The target was a methyltransferase type 11 domain-containing protein from Hyphomicrobiales, with the sequence: MGINLEFVATLAEMRSQLPGKATVIELGAQDVSADPFAVAKLLAGFGFENSGPINTAAELYRRSGFSGYDAIDINGGSENVHTFDLNHDLTSTYGFTRTFDLVTNLGTLEHCFDQASGFRNMHRLTKTGGIMIHCLPSQGLVNHAFYNYHPRLIAELAKANGYEISYVFLTADFTPKRVPYTIENFQLHDGRDVLFYAVMRKANEADFKNPSDSMFTDQENVMAGEYRPYVKAPWSNIRTDGN

The starting binder was a 126-residue nanobody (VHH): QVQLQESGGGLVQAGGSLRLSCAASGNIDDIFINGWYRQAPGKERELVASISDLGFEFYADSVKGRFTISRDNAKNTVYLQMNSLKPEDTAVYYCAAFQFVPFIGGGWYEDLELYWGQGTQVTVSS

Backbone model:
Amino acid sequence: MGINLEFVATLAEMRSQLPGKATVIELGAQDVSADPFAVAKLLAGFGFENSGPINTAAELYRRSGFSGYDAIDINGGSENVHTFDLNHDLTSTYGFTRTFDLVTNLGTLEHCFDQASGFRNMHRLTKTGGIMIHCLPSQGLVNHAFYNYHPRLIAELAKANGYEISYVFLTADFTPKRVPYTIENFQLHDGRDVLFYAVMRKANEADFKNPSDSMFTDQENVMAGEYRPYVKAPWSNIRTDGN
Amino acid sequence: QVQLQESGGGLVQAGGSLRLSCAASGNIDDIFINGWYRQAPGKERELVASISDLGFEFYADSVKGRFTISRDNAKNTVYLQMNSLKPEDTAVYYCAAFQFVPFIGGGWYEDLELYWGQGTQVTVSS
């Protein structure tokens, strides 16, 4: 998925909510997937100095005022790019105990088979008061990864862990137009390639808790709509004699 | 193409207020950022305030707390409310729009076009 213009705008919008000496870790080392001069111009539209094109993730974060940049990638092996498998607990498997003010997941955890491990690792990597930014496939994206995610997962993760959701938006067909998430906007994009972005703050020191689907308590889940069963019939009418 | 037209400039005494307007027309889909810039004589153009497509606002330190940017999507118009004006606010004010432009056929799929209005003079007397 890479670093694109909608992510750069999202980063710039959230930057002032982070400390002046903020650190970042990427889940999956990201390439810049927009014109490097356009990245710099967009960042300048949020008041950052334009001192030339931005060609790498490290350059983006440095130009955005971050004091430290790390990434986790299966193809890592440099000092700042760690070769970790997110299917495993990073502390017990790799002795990795560092935490960060910003943790990004831009097209990475959908490739991780053990989803609970992936989200727990992201939780642990995030400082209390830190920000998590996801960009995840939701509709379409045929043959991209193991998982597409309903944005309701974000609400359930936040409920279970006390995360504060700043905002959620959708993009369709790899265009940068940011459409705020509502169940209606999600339905209007049916049949398209849909990514969602979620920005959340880790608000407390508690250990990671696996979410439960709270579908039937809809008053507290703004990302839920009316429950949709798989099918109305006919296999709902198929019966086996209870032997 | 995007066309931007500023209005609302003029002469005002220090401590006074002005409201600038920027009407957008043409192909205005996919505007990512609207902004207000200013240029005083002998100085470079500087960002004053901007507002993103999701409504996030940025303000230069020199105007924070005194100026407010807003957008009316139904009218395709961006406003700059300028309060507690100082003589150092004297400048030509320009509105700007950053538009997403699909970049097909290269190694990058996203680019930006930046559009400017003609400018409106704001003069703050002592």
């Amino acid at each position: 998925m890479g670093i694109n213009l909608e992510f750069v705008a999202t980063l710039a919008e959230m930057r002032s909510q982070l400390p002046g000496k903020a650190t970042v870790i990427e889940l999956g080392a990201q390439d810049v997937s927009a014109d490097p001069f356009a990245v710099a111009k967009l960042l300048a539209g949020f008041g950052f100095e334009n001192s030339g094109p931005i060609n790498t993730a490290a350059e983006l974060y440095r130009r955005s005022g971050f004091s430290g940049y790390d990434a986790i990638d299966i193809n890592g092996g440099s000092e700042n790019v760690h070769t970790f498998d997110l299917n495993h607990d990073l502390t017990s498997t790799y002795g990795f105990t560092r935490t960060f003010d910003l943790v990004t997941n831009l097209g990475t955890l959908e490739h991780c088979f053990d989803q609970a491990s992936g989200f727990r690792n992201m939780h642990r990597l995030t400082k209390t008061g830190g920000i998590m930014i996801h960009c995840l496939p939701s509709q379409g994206l045929v043959n991209h990864a193991f998982y597409n995610y309903h944005p309701r997962l974000i609400a359930e993760l936040a409920k279970a862990n006390g995360y504060e959701i700043s905002y959620v938006f959708l993009t369709a067909d790899f265009t940068p137009k940011r459409v705020p998430y509502t169940i209606e906007n999600f339905q209007l994009h049916d049949g398209r390639d849909v990514l969602f972005y979620a920005v959340m703050r880790k608000a407390n020191e508690a250990d990671f808790k696996n979410p439960s689907d709270s579908m039937f308590t809809d008053q507290e889940n703004v990302m839920a709509g009316e429950y949709r069963p798989y099918v109305k019939a006919p296999w709902s009418n198929i019966r086996t004699d209870g032997n | 193409q995007v066309q931007l037209q500023e209005s609302g400039g003029g002469l005002v005494q220090a401590g006074g207020s002005l409201r600038l307007s920027c009407a957008a027309s043409g192909n205005i889909d996919d505007i990512f950022i609207n902004g207000w810039y200013r240029q005083a004589p002998g100085k470079e153009r500087e960002l004053v305030a901007s507002i993103s497509d999701l409504g996030f606002e940025f303000y230069a330190d020199s105007v924070k707390g005194r100026f407010t940017i807003s957008r009316d999507n139904a009218k395709n118009t961006v406003y700059l409310q300028m309060n507690s004006l100082k003589p150092e606010d004297t400048a030509v004010y320009y509105c700007a729009a950053f538009q997403f432009v699909p970049f097909i056929g290269g190694g990058w799929y996203e680019d930006l076009e930046l559009y400017w209005g003609q400018g409106t003079q704001v003069t703050v007397s002592s």

Residues are numbered sequentially along each chain, without an antibody numbering scheme. The target site combined helical surfaces around L5 to E13 and A38 to F46, the strand residues Y167 and F169, and loops around D35 and R178. It offered hydrophobic patches interspersed with charges, and all three of the binder's complementarity-determining regions (CDRs) reached it. All structures and binding outcomes described here were computed rather than measured.

## Mutant 1: L114→D

For L114→D in CDR3, the model predicted improved binding over the starting design. Leucine had made no lasting contact with the target, whereas aspartate lay against target K41 and formed a salt bridge with it. This charge pair probably outweighed the packing lost at binder positions 32, 33 and 54. The mutant became the running best.

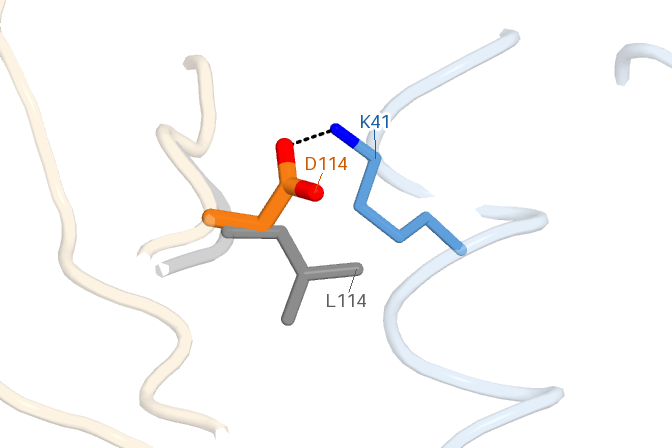
L114→D beside target K41, with the old side chain in gray, the new one in orange and the target in blue. In every panel, a dashed line is a polar contact in that particular model; some don't hold up in repeat predictions, and the text doesn't count them.

## Mutant 2: L54→Y, F56→L, F58→P

With L54→Y, F56→L and F58→P in CDR2, predicted affinity fell far below that of the running best. Y54 kept leucine's contact with target R178 but lost Y167. L56 added target M14 and P58 added target E13, while some CDR1 packing disappeared. A bulky tyrosine may have fitted poorly, or proline may have strained the backbone, but these effects could not be separated. The set was dropped.

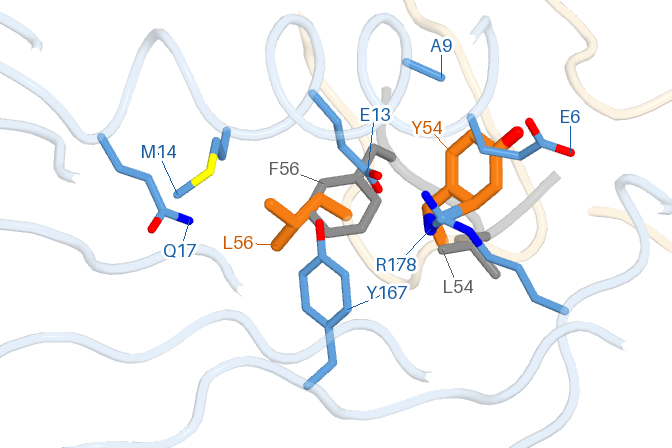
L54→Y and F56→L, with target residues including E13, M14, Y167 and R178.

## Mutant 3: E110→Q

The substitution E110→Q was made in CDR3, and predicted binding hardly changed. Glutamine replaced a like-charge approach to target E6 with a hydrogen bond and preserved the bonds to the backbone of target L5 and D35. A backbone bond to target S33 was lost, perhaps offsetting the relief of repulsion. E110 stayed.

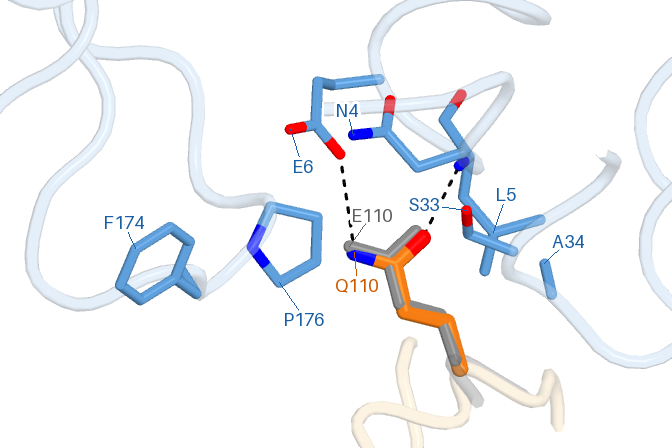
E110→Q among target residues including N4, L5, E6 and S33.

## Mutant 4: F32→M

The computed result for F32→M in CDR1 was improved binding. Both side chains touched target L5 and P176, but methionine gave up contact with E6 and reached L42. Its flexible, nonpolar chain probably fitted these hydrophobic neighbors better than a rigid ring. This mutant became the running best.

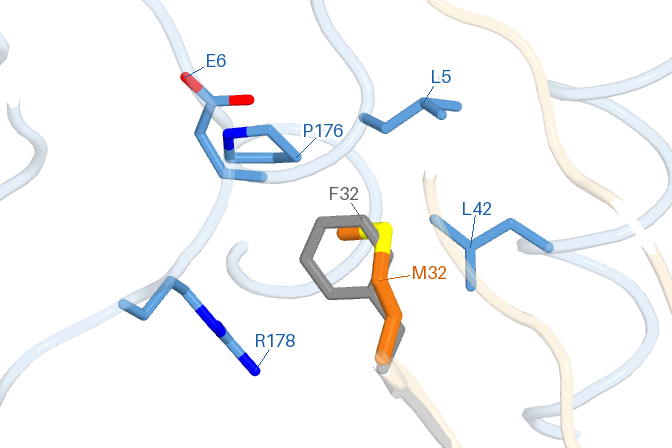
F32→M with target L5, E6, L42, P176 and R178.

## Mutant 5: I33→L, F100→V, F103→H

In the modelled complex, I33→L in CDR1 with F100→V and F103→H in CDR3 enhanced affinity. L33 added target L42 to the existing contacts with G45 and F46. V100 kept target P176 and gained L5, while position 103, previously without a stable partner, only grazed target D35. Binder D30 and M32 also gained packing. A closer hydrophobic fit was a plausible cause, although no single substitution could be credited. All three were carried forward.

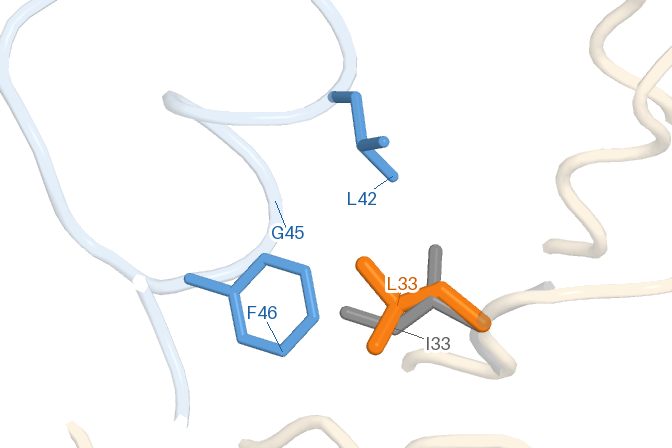
I33→L with target L42, G45 and F46.

## Mutant 6: L33→F, V100→I, L112→A

For L33→F in CDR1 with V100→I and L112→A in CDR3, the model predicted impaired binding. F33 lost target L42, while I100 kept valine's partners. Binder L112 had rested against target L5, A38, K41 and L42, with a backbone hydrogen bond to K41; alanine merely brushed the first two. New contacts from binder F98 and W108 apparently did not compensate for the thinner packing, and the running best stood.

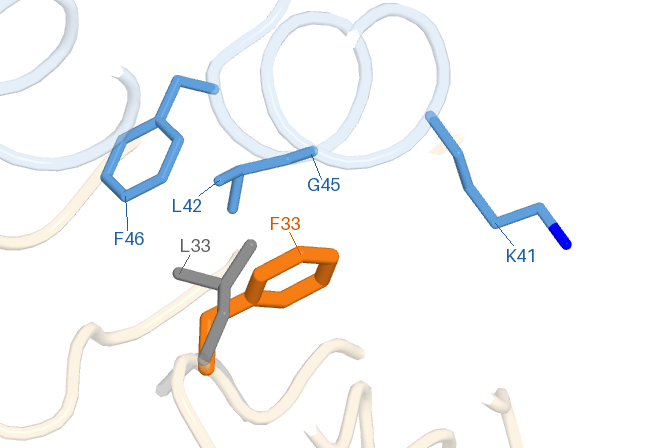
L33→F with target K41, L42, G45 and F46.

## Mutant 7: F56→S, F58→A, Y109→F

With F56→S and F58→A in CDR2 and Y109→F in CDR3, predicted affinity remained near that of the running best. S56 lost target Y167, and A58 lost target A12 and E13 while scarcely reaching F46. F109 stayed against target S33 and added a backbone hydrogen bond to it. Either the two CDR2 rings contributed little or gains and losses balanced. None was kept.

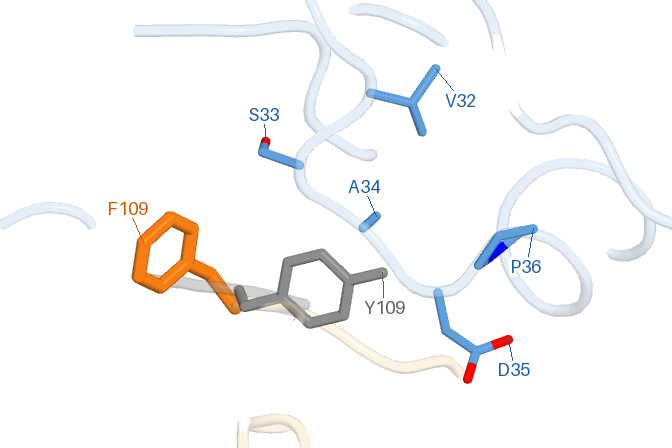
Y109→F beside target residues V32 to P36.

## Mutant 8: S50→T

When S50→T was introduced in CDR2, computed binding stayed about the same. Threonine preserved serine's hydrogen bond to the backbone of target G45 and added packing there, while binder S52 lost packing against target E13. Either small hydroxyl side chain seemed adequate, and S50 remained.

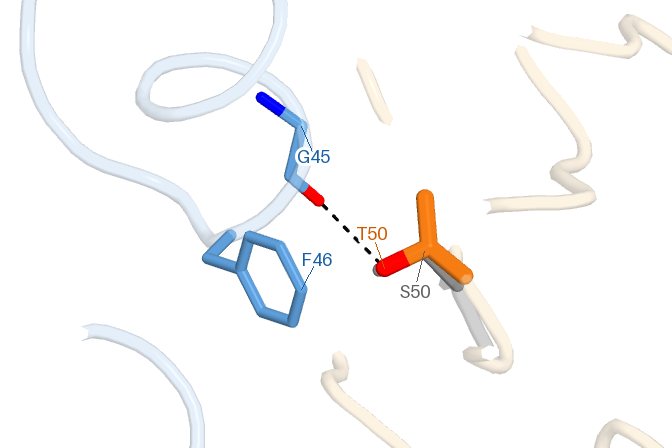
S50→T with target G45 and F46.

## Mutant 9: S50→N, D53→E, E110→S

The predicted result of S50→N and D53→E in CDR2 with E110→S in CDR3 was poorer binding. N50 still bonded to target G45, and E53 kept the salt bridge to target R178. The shorter S110 gained a hydrogen bond to target N4 but lost those to L5 and S33, along with packing on A34. Binder D30 and S52 also lost packing, so the decline may have had several sources. The set was discarded.

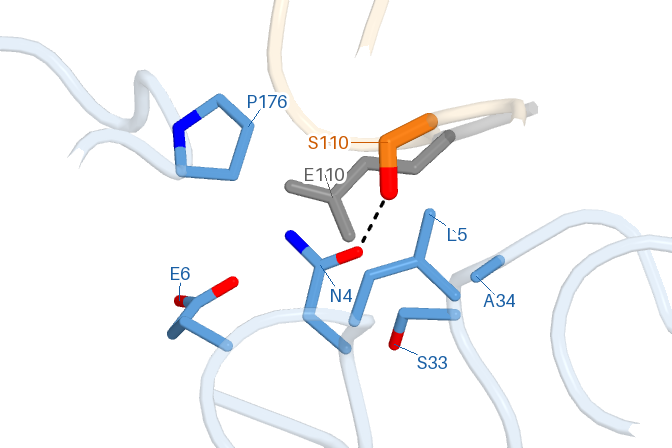
E110→S with target residues including N4, L5, S33 and A34.

## Mutant 10: L33→K, L54→D, Y109→H

Together, L33→K, L54→D and Y109→H, one in each CDR, greatly reduced modelled affinity. The binder could not be placed reliably, so no new contacts could be interpreted. Previously, L33 had touched target L42, G45 and F46; L54 had touched target Y167, F169, R178 and P180; and Y109 had met target S33. Putting charges into two largely hydrophobic contacts was plausibly costly. The running best was unchanged.

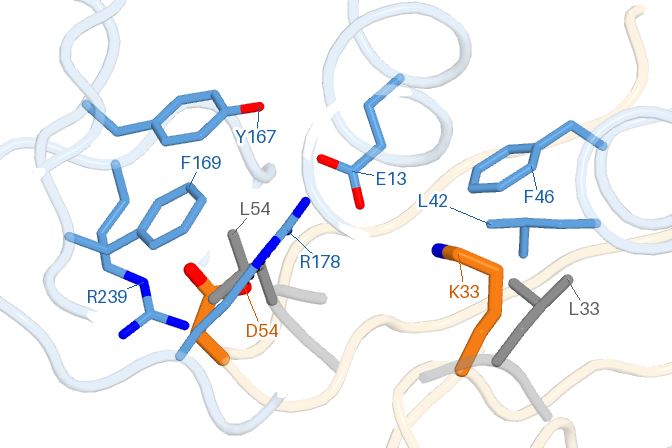
L54→D and L33→K, with target residues including L42, F46, Y167 and F169.

## Mutant 11: I104→R

For I104→R in CDR3, the model predicted essentially unaltered binding. Neither side chain engaged the target consistently, which probably explained why so different a residue was tolerated. I104 was retained.

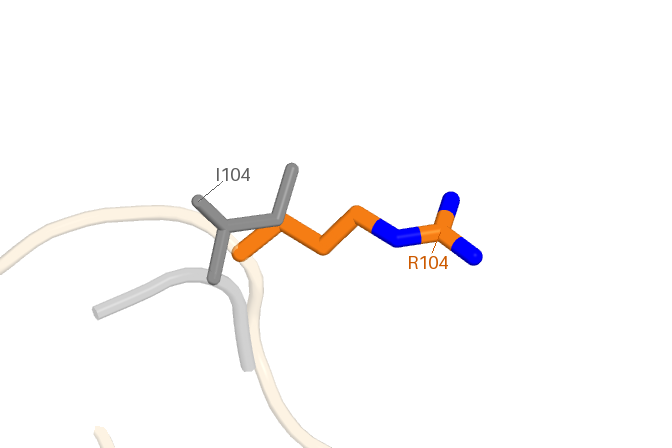
I104→R, with no target residue near enough to be drawn.

## Mutant 12: F56→R

With F56→R in CDR2, predicted affinity roughly matched the running best. Arginine lay against target E13 and Y167, as phenylalanine had, without forming a salt bridge to the glutamate. Its long chain may simply have stood in for the ring. The substitution was not adopted.

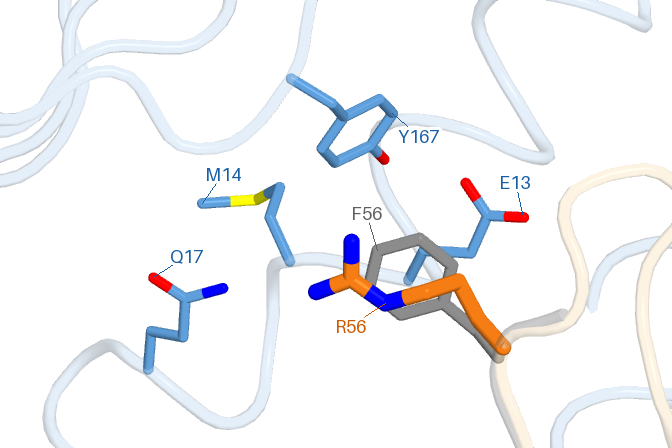
F56→R with target E13, M14, Q17 and Y167.

## Mutant 13: S52→D

The substitution S52→D was made in CDR2, with little change in computed binding. Aspartate gained a salt bridge to target R178 but exchanged serine's hydrogen bond to target E13 for a like-charge encounter. Attraction and repulsion may have cancelled, and S52 stayed.

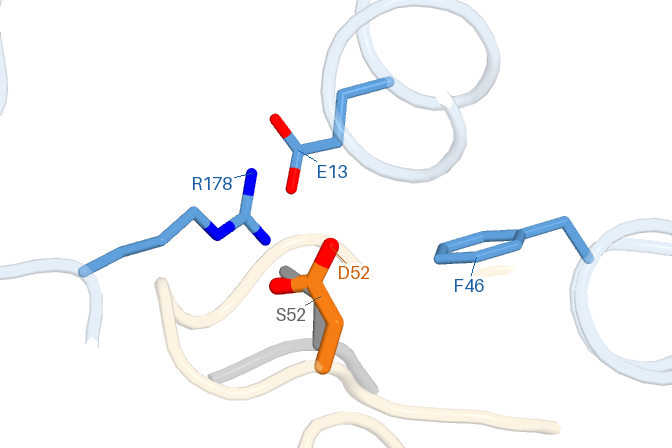
S52→D with target E13, F46 and R178.

## Mutant 14: S50→R, L54→D, D111→S

The predicted result of S50→R and L54→D in CDR2 with D111→S in CDR3 was much poorer binding. R50 touched target F46 but lost the hydrogen bond to G45. D54 formed a salt bridge with target R178, yet gave up leucine's packing on Y167, F169 and P180 and approached the negative E13. S111 replaced a like-charge contact with target D35 by a hydrogen bond. The CDR2 losses probably outweighed these polar gains, and the set was dropped.

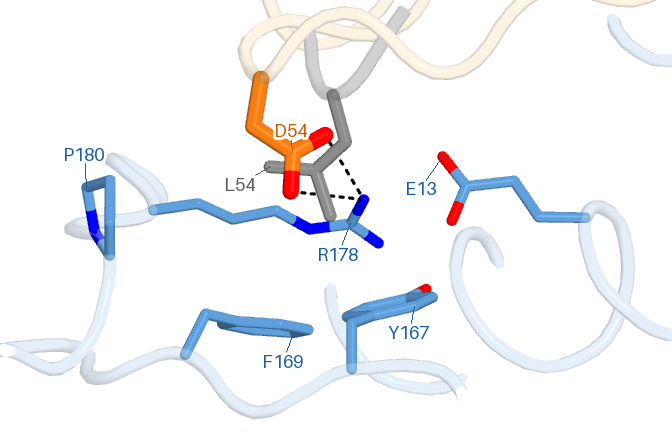
L54→D with target E13, Y167, F169, R178 and P180.

## Mutant 15: L54→I

In the modelled complex, L54→I in CDR2 was about neutral for affinity. Isoleucine kept target Y167 and R178, lost F169 and P180, and gained E13. This suggested that aliphatic character mattered more here than the exact branching. L54 remained.

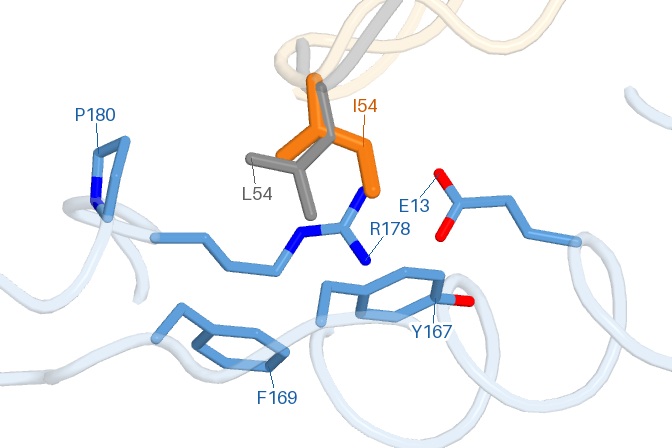
L54→I with target E13, Y167, F169, R178 and P180.

## Mutant 16: G106→R

For G106→R in CDR3, the model predicted much the same binding. Neither residue held a persistent target contact, and the loss of binder W108's packing on target S33 had no evident cost. G106 was kept.

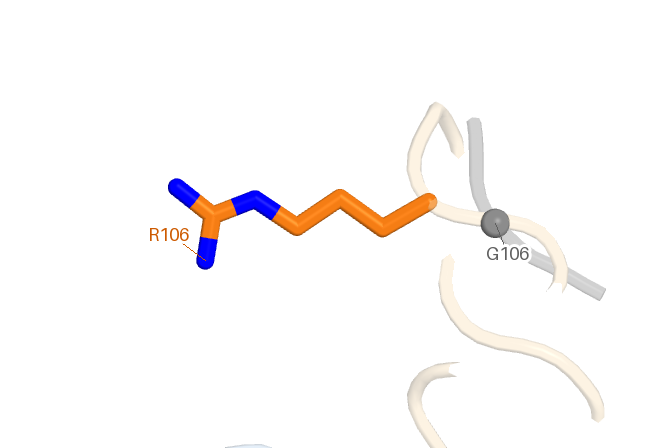
G106→R, with no target residue close enough to show.

## The resulting design

The best design overall was mutant 5, which carried F32→M, I33→L, F100→V, F103→H and L114→D. It was predicted to bind far better than the start, with a confidently modelled interface.

Its sequence was: QVQLQESGGGLVQAGGSLRLSCAASGNIDDIMLNGWYRQAPGKERELVASISDLGFEFYADSVKGRFTISRDNAKNTVYLQMNSLKPEDTAVYYCAAFQVVPHIGGGWYEDLEDYWGQGTQVTVSS

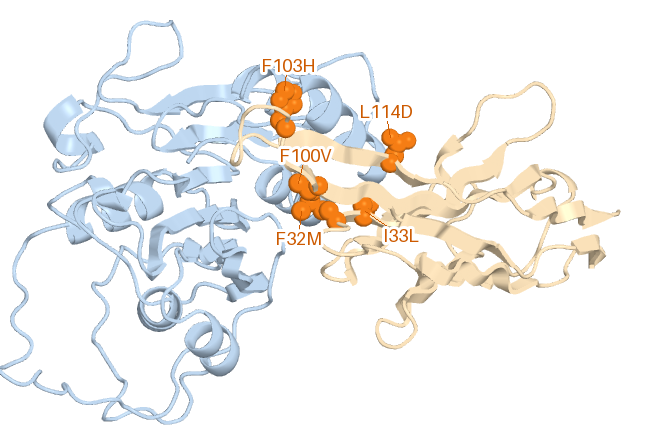
The final complex, with the target in pale blue, the binder in pale orange and the side chains that differ from the start as orange spheres.

## What the predictions favored

The predictions favored moderately sized nonpolar side chains against target L5, L42, F46 and P176, supplied by binder M32, L33, V100 and L112, together with an aspartate at 114 to pair with target K41. Only M32 and D114 showed their benefit as single substitutions.

Elsewhere, they favored keeping leucine or isoleucine at binder position 54 against target Y167 and R178, serine or threonine at 50 for the backbone of target G45, and glutamate or glutamine at 110 for the backbone of target L5. Binder positions 56, 104 and 106 tolerated arginine without benefit.

The changes to avoid were inferred only from combined substitutions: charge or aromatic bulk at binder positions 33 and 54, arginine at 50, proline at 58, and shortened side chains at 110 and 112. A new salt bridge improved predicted binding where it recruited an unengaged position, but not where the added acid also lay beside target E13.